The site on this target, a PRC-barrel domain-containing protein from Actinomycetes, poses a mixed chemical problem. Nonpolar side chains lie among charged and polar groups, and a binder must cover the former without leaving the latter cut off from both water and bonding partners.

The target sequence is: MSREWRTGTIELLPGYAFVDADGHAVGRAEDVEFTLEGGFVNARLPGVPHTQVVSAPALRLITCTS

The starting design, a 93-residue minibinder, is: SNLPFVHVDLPNGGKYTLGMDFKPPVVAEVRRISENRVRARFRFRVRDGIYRGSITVSTRGKSDREIIREIMRRVRRRIEEAEEAEAAEEEQQ

All structures and binding outcomes here are computational estimates, and none has been measured. Each variant is made from, and compared with, the best design so far, called the reference.

The K23N variant is predicted to keep roughly the affinity of the reference. It removes a positive charge from a binder loop, but neither it nor the starting design can be placed reliably on the target. The starting design remains the reference.

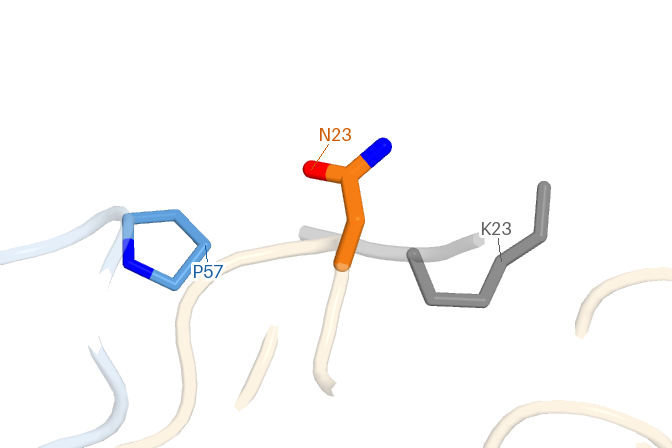
K23N near target P57, with the old binder laid onto the new pose, the old side chain gray, the new one orange and the target blue. Only one of the repeated predictions is pictured each time, with dashes for its possible hydrogen bonds; the description keeps to bonds found in a majority of the models.

R45Y with S63R appears to impair predicted binding. The binder's fourth strand trades an arginine for an aromatic ring, and a loop gains an arginine. The binding mode is still uncertain, so no contact explains the decline, and neither substitution is kept.

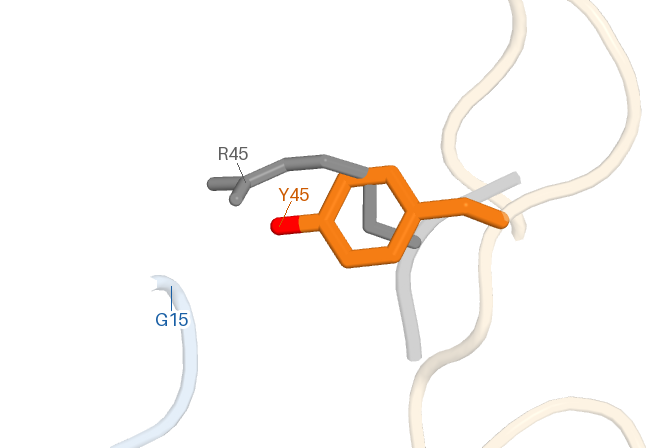
R45Y, shown with target G15.

If V26P with R65F is tested, it is expected to come out behind the reference. Proline removes a backbone hydrogen-bond donor from the binder's third strand, and phenylalanine removes a charge from its first helix. Without a dependable model of either complex, the cause is unresolved.

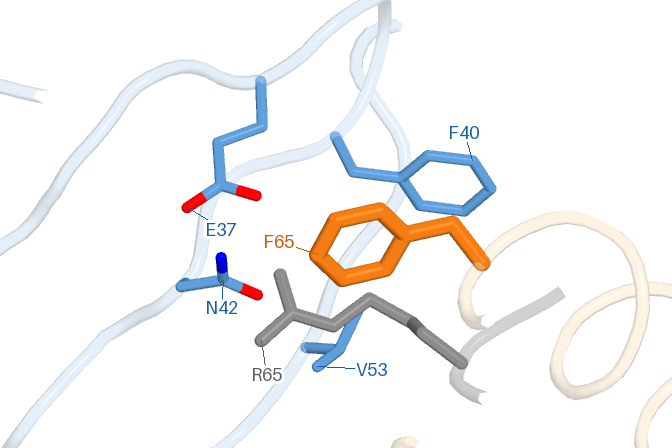
R65F with target E37, F40, N42 and V53, the old binder laid onto the new pose.

L10M with R69H greatly improves predicted binding. A well-defined complex now emerges, in which M10 on the binder's first strand rests against target C64, while H69 on the first helix hydrogen-bonds to target E37 and lies against F40. A flexible thioether plausibly suits the cysteine, and an imidazole offers both a polar edge and a flat face. The contributions cannot be separated, and both substitutions enter the reference.

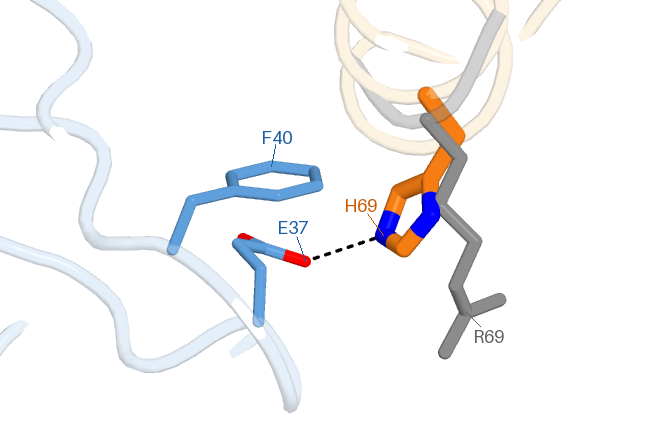
R69H, shown with target E37 and F40.

For L18Y, P25M and H69K together, the computed verdict is a large loss. In the reference, binder loop residue L18 touches target G38, and loop residue P25 nestles against target Y16, P57 and A58. The variant enlarges the first, makes the second flexible and removes the ring at 69. Any of these could explain why it has no reliable placement.

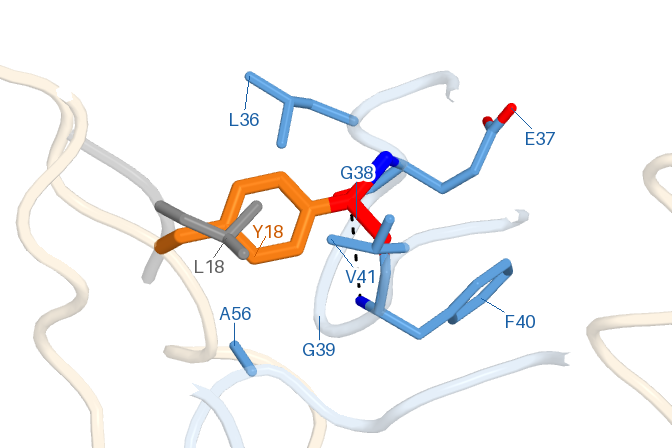
L18Y, shown with target residues L36 through V41 and A56.

The M10K variant is predicted to lose much of the reference's affinity. The binder methionine that met target C64 becomes a similarly long but charged residue, and the complex is no longer well defined. The likely reason is the cost of placing an ammonium group at a nonpolar contact.

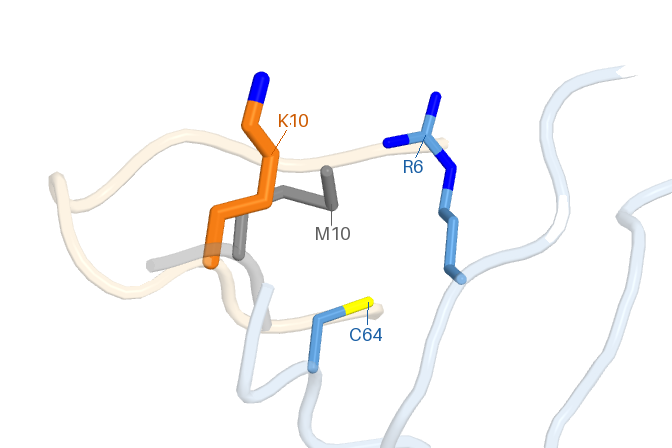
M10K, shown with target R6 and C64.

A28V appears to improve modelled binding. This third-strand position keeps its main-chain hydrogen bond to target V53, and the new contacts arise elsewhere: binder F22 meets target G39, binder V27 meets target Y16, and binder E29 hydrogen-bonds to target H50. Valine favors extended backbones and may steady the paired strand. The variant becomes the reference.

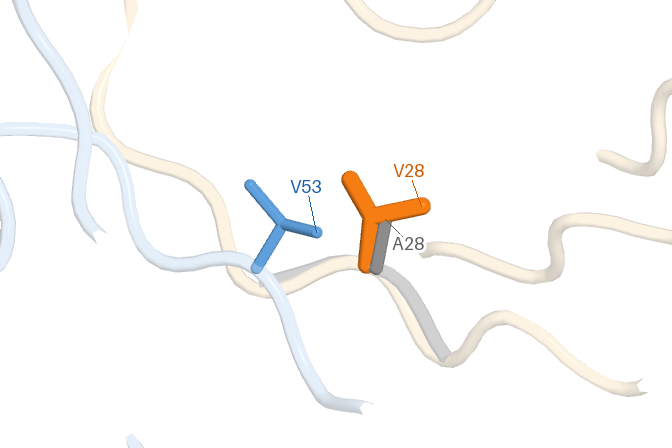
A28V, shown with target V53.

If M10H, P11V and R65Y are tested together, they are expected to fall far behind the reference. They alter binder M10 and the adjoining loop residue P11, which together cover target C64 and T65, and remove the salt bridge from binder R65 to target E37. Relieving the repulsion between R65 and target R3 evidently does not compensate, and the binding mode becomes uncertain.

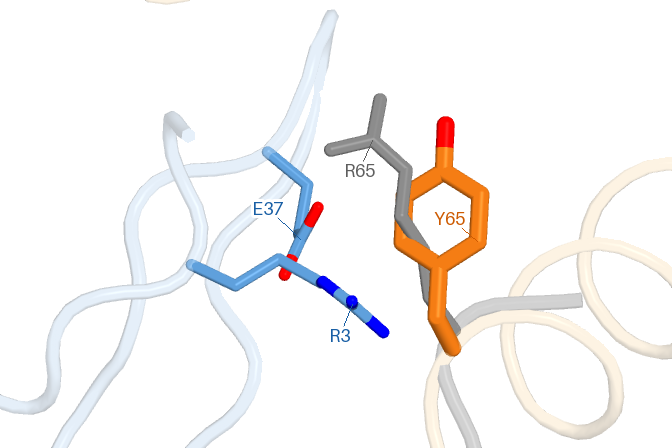
R65Y, shown with target R3 and E37.

V28S greatly weakens predicted binding. Serine could in principle make the same backbone bond to target V53, yet no dependable complex is found. With valine ahead of alanine and serine far behind valine, this binder position seems to prefer a nonpolar, strand-forming side chain.

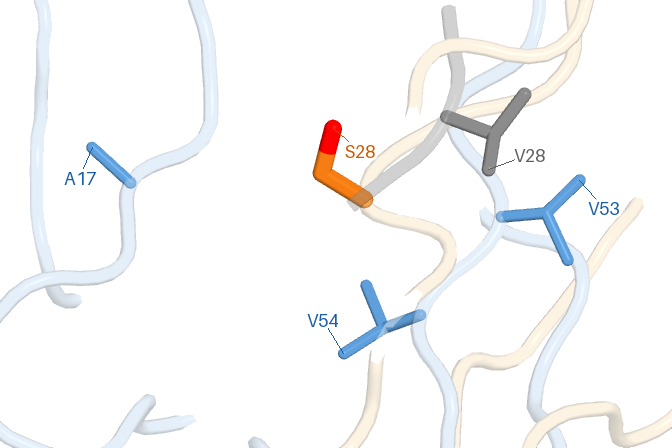
V28S with target A17, V53 and V54, the variant laid onto the earlier design's pose.

For P24H, the computed verdict is neutral. This binder loop residue hydrogen-bonds to target S55 through its backbone both before and after, which may be why the side chain matters little. The reference keeps P24.

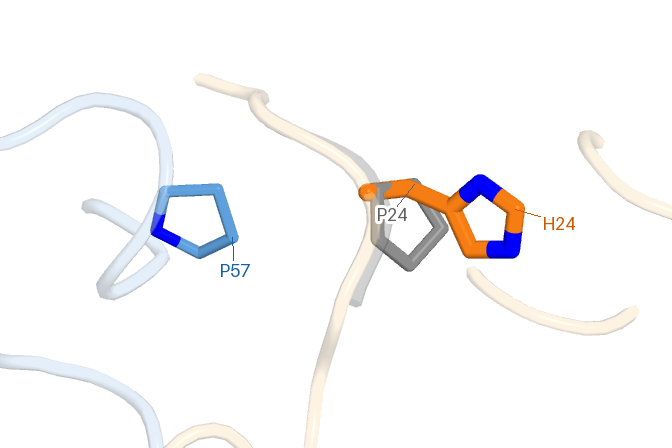
P24H, shown with target P57.

The variant combining D9N, V28A and E29R is predicted to lose affinity sharply. In the reference, binder D9 pairs its backbone with target I62 and C64, V28 pairs with target V53, and E29 hydrogen-bonds to target H50. The variant cannot be placed reliably. Because an earlier design formed a defined complex with A28, that reversion alone is unlikely to be the whole cause.

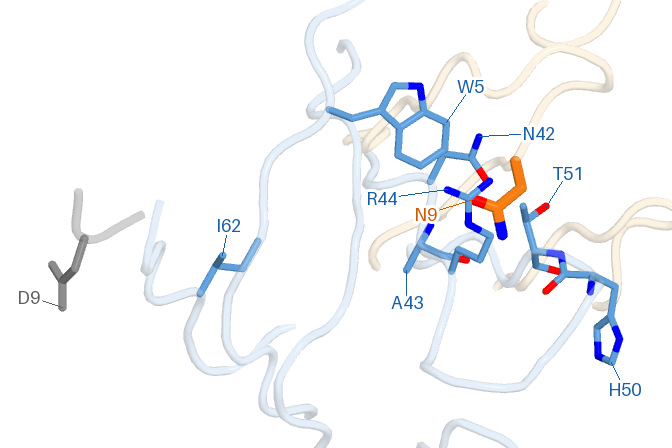
D9N with target residues including W5, R44 and I62, the variant laid onto the earlier design's pose.

M10I appears to impair predicted binding severely. Where the binder's methionine sat against target C64, isoleucine only grazes C64 and R6. Binder R65 is no longer close to target R3, but that brings no rescue. Hydrophobicity alone thus seems insufficient at position 10, and the reach of an unbranched chain probably matters too.

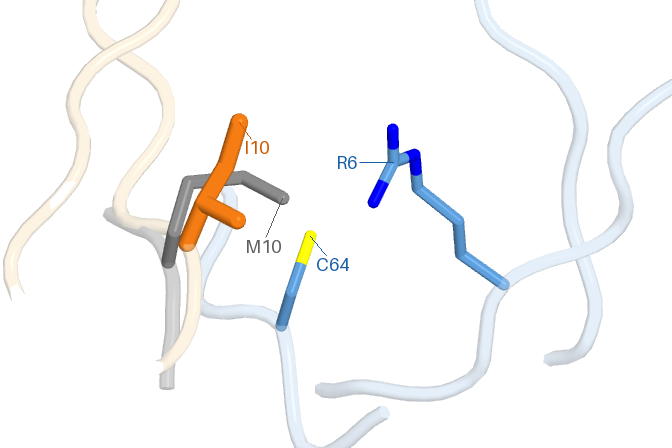
M10I, shown with target R6 and C64.

If P24N with R65T is tested, it is expected to finish far behind the reference. Threonine cannot reproduce the salt bridge from binder R65 to target E37, and the complex loses definition. Since position 24 bonds through its backbone and tolerates histidine, R65T is the likelier cause, although it is not isolated.

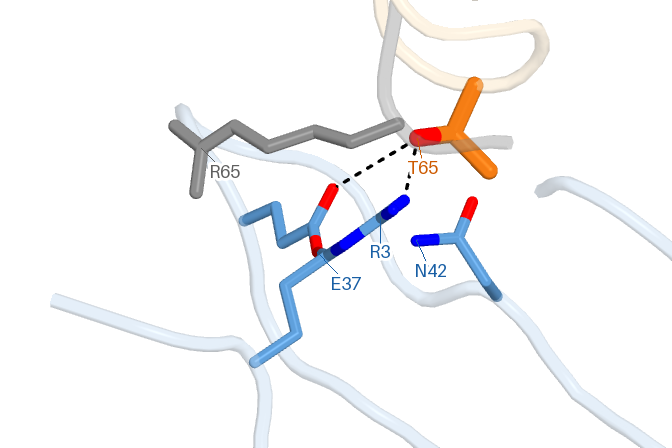
R65T, shown with target R3, E37 and N42.

P11A, G19F and V26A together greatly weaken modelled binding. Binder P11 had lain against target C64 and T65, loop residue G19 had brushed target G39 and A56, and V26 had paired with the backbone of target S55. Lost packing, a crowded loop or a less stable strand could each account for the lack of a clear binding mode.

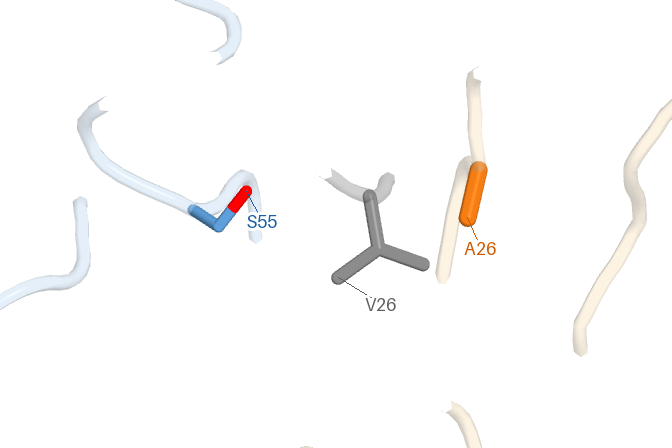
V26A, shown with target S55.

For D9L, N12D and P24H together, the computed verdict is a gain. Binder L9 keeps the backbone bonds to target I62 and C64 but leans on L61 rather than T63, and binder H7 now pairs with target I62 too. Loop residue D12, like N12, makes no lasting contact, and H24 keeps the bond to target S55. Binder Y16 and F22 lose touch with target L36 and G39, respectively, and binder R65 parts from the like-charged target R3. The leucine pairing is a plausible but unproven source of the gain. All three substitutions enter the reference.

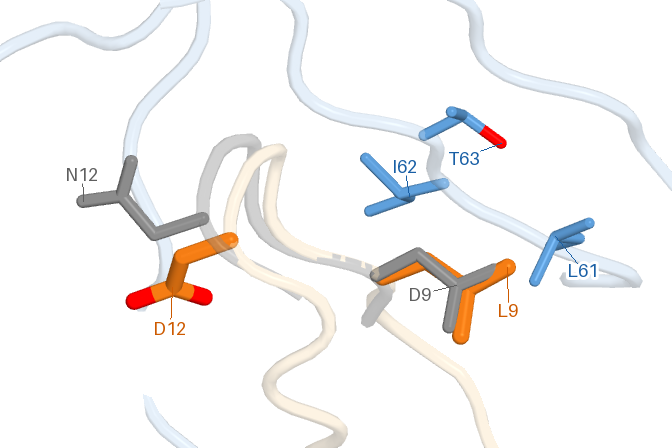
D9L and N12D, shown with target L61, I62 and T63.

The V30A variant is expected to keep about the same affinity. The main-chain bond from the binder's third strand to target T51 survives the smaller side chain, while binder R65 again approaches target R3. The reference retains V30.

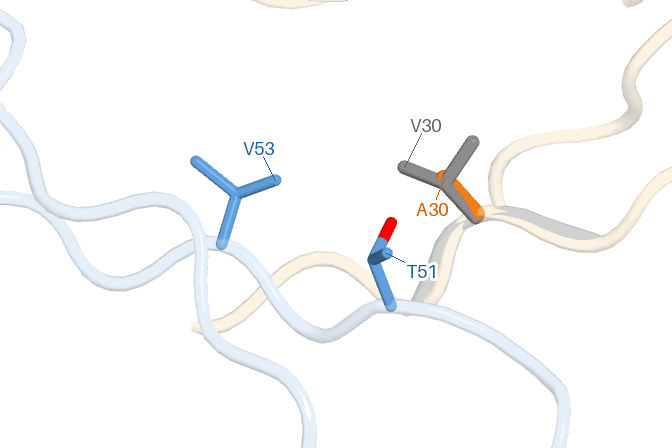
V30A, shown with target T51 and V53.

F22M, E29N and M72F together appear to impair predicted binding heavily. Binder loop position 22 goes from resting on target S55 to skimming it, and N29 loses the hydrogen bond to target H50. On the first helix, F72 still meets target F40 but exchanges V53 for S55. With several contacts disturbed at once, no single substitution can be blamed.

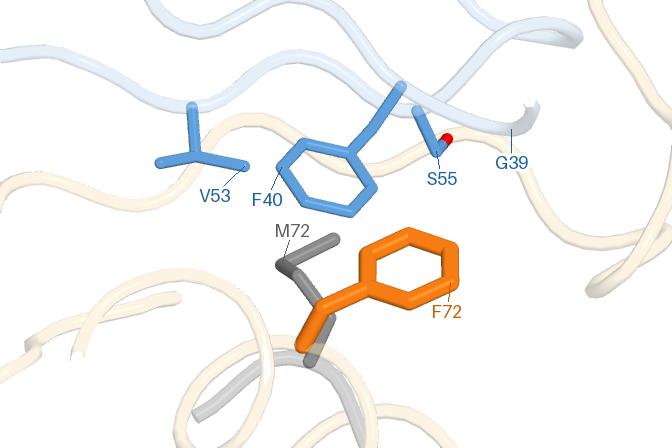
M72F, shown with target G39, F40, V53 and S55.

If H7W with R31N is tested, it is expected to come out level with the reference. Binder W7 keeps the backbone bond to target I62 but loses contact with L59, and N31 engages target H50 much as arginine did. Binder F22 and H69 gain packing against target F40 and E37, respectively, while binder G19 loses its backbone bond to target G38. These shifts may cancel, and the reference stands.

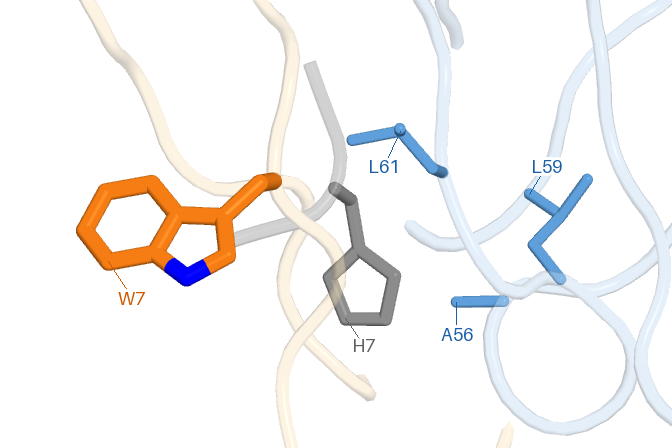
H7W, shown with target A56, L59 and L61.

P25R, V30I and R31L together sharply weaken predicted binding. A long cation replaces the binder proline seated on target Y16, P57 and A58, and the leucine side chain at 31 cannot hydrogen-bond to target H50. Either seems more disruptive than the conservative V30I, but the variant has no reliable placement from which to judge.

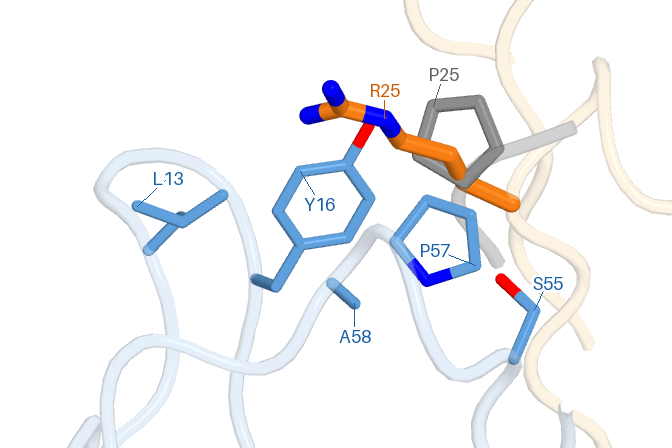
P25R, shown with target residues including Y16, P57 and A58.

The best design overall carries D9L, L10M, N12D, P24H, A28V and R69H. Its interface is modelled with confidence, and it is predicted to bind far better than the starting design.

Its sequence is: SNLPFVHVLMPDGGKYTLGMDFKHPVVVEVRRISENRVRARFRFRVRDGIYRGSITVSTRGKSDREIIHEIMRRVRRRIEEAEEAEAAEEEQQ

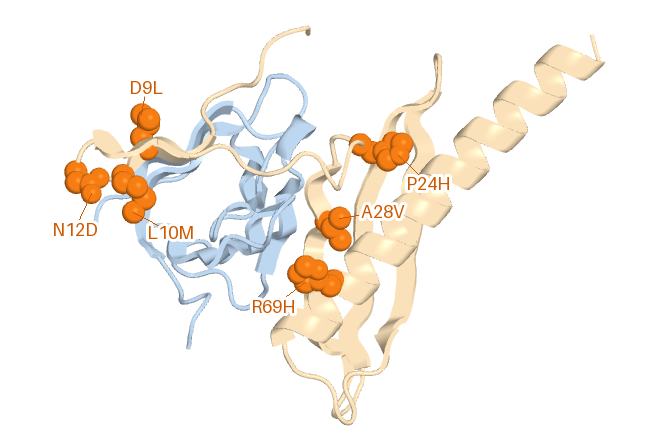
The final complex, with the target pale blue, the binder pale orange and side chains that differ from the start as orange spheres.

The predictions favor a binder that pairs backbone with backbone along two target strands: binder positions 7 and 9 along target I62 to C64, and positions 26, 28 and 30 with target S55, V53 and T51. The clearest side-chain preferences are methionine at binder position 10, rather than a charged or β-branched residue, and valine at 28, rather than alanine or especially serine.

Evidence from combined substitutions is less certain. It favors binder L9 against target L61, P25 against target Y16, P57 and A58, and hydrogen-bonding side chains at 29 and 31 for target H50. On the binder helix it favors R65 and H69 facing target E37, with M72 joining the untested I68 over target F40 and V53. Binder positions 7, 24 and 30, which bond through the main chain, tolerate some variation. Replacing the prolines at 11 and 25, adding bulk at 18 or 19, and removing the charge at 65 occur only in variants predicted to bind worse, and are best avoided.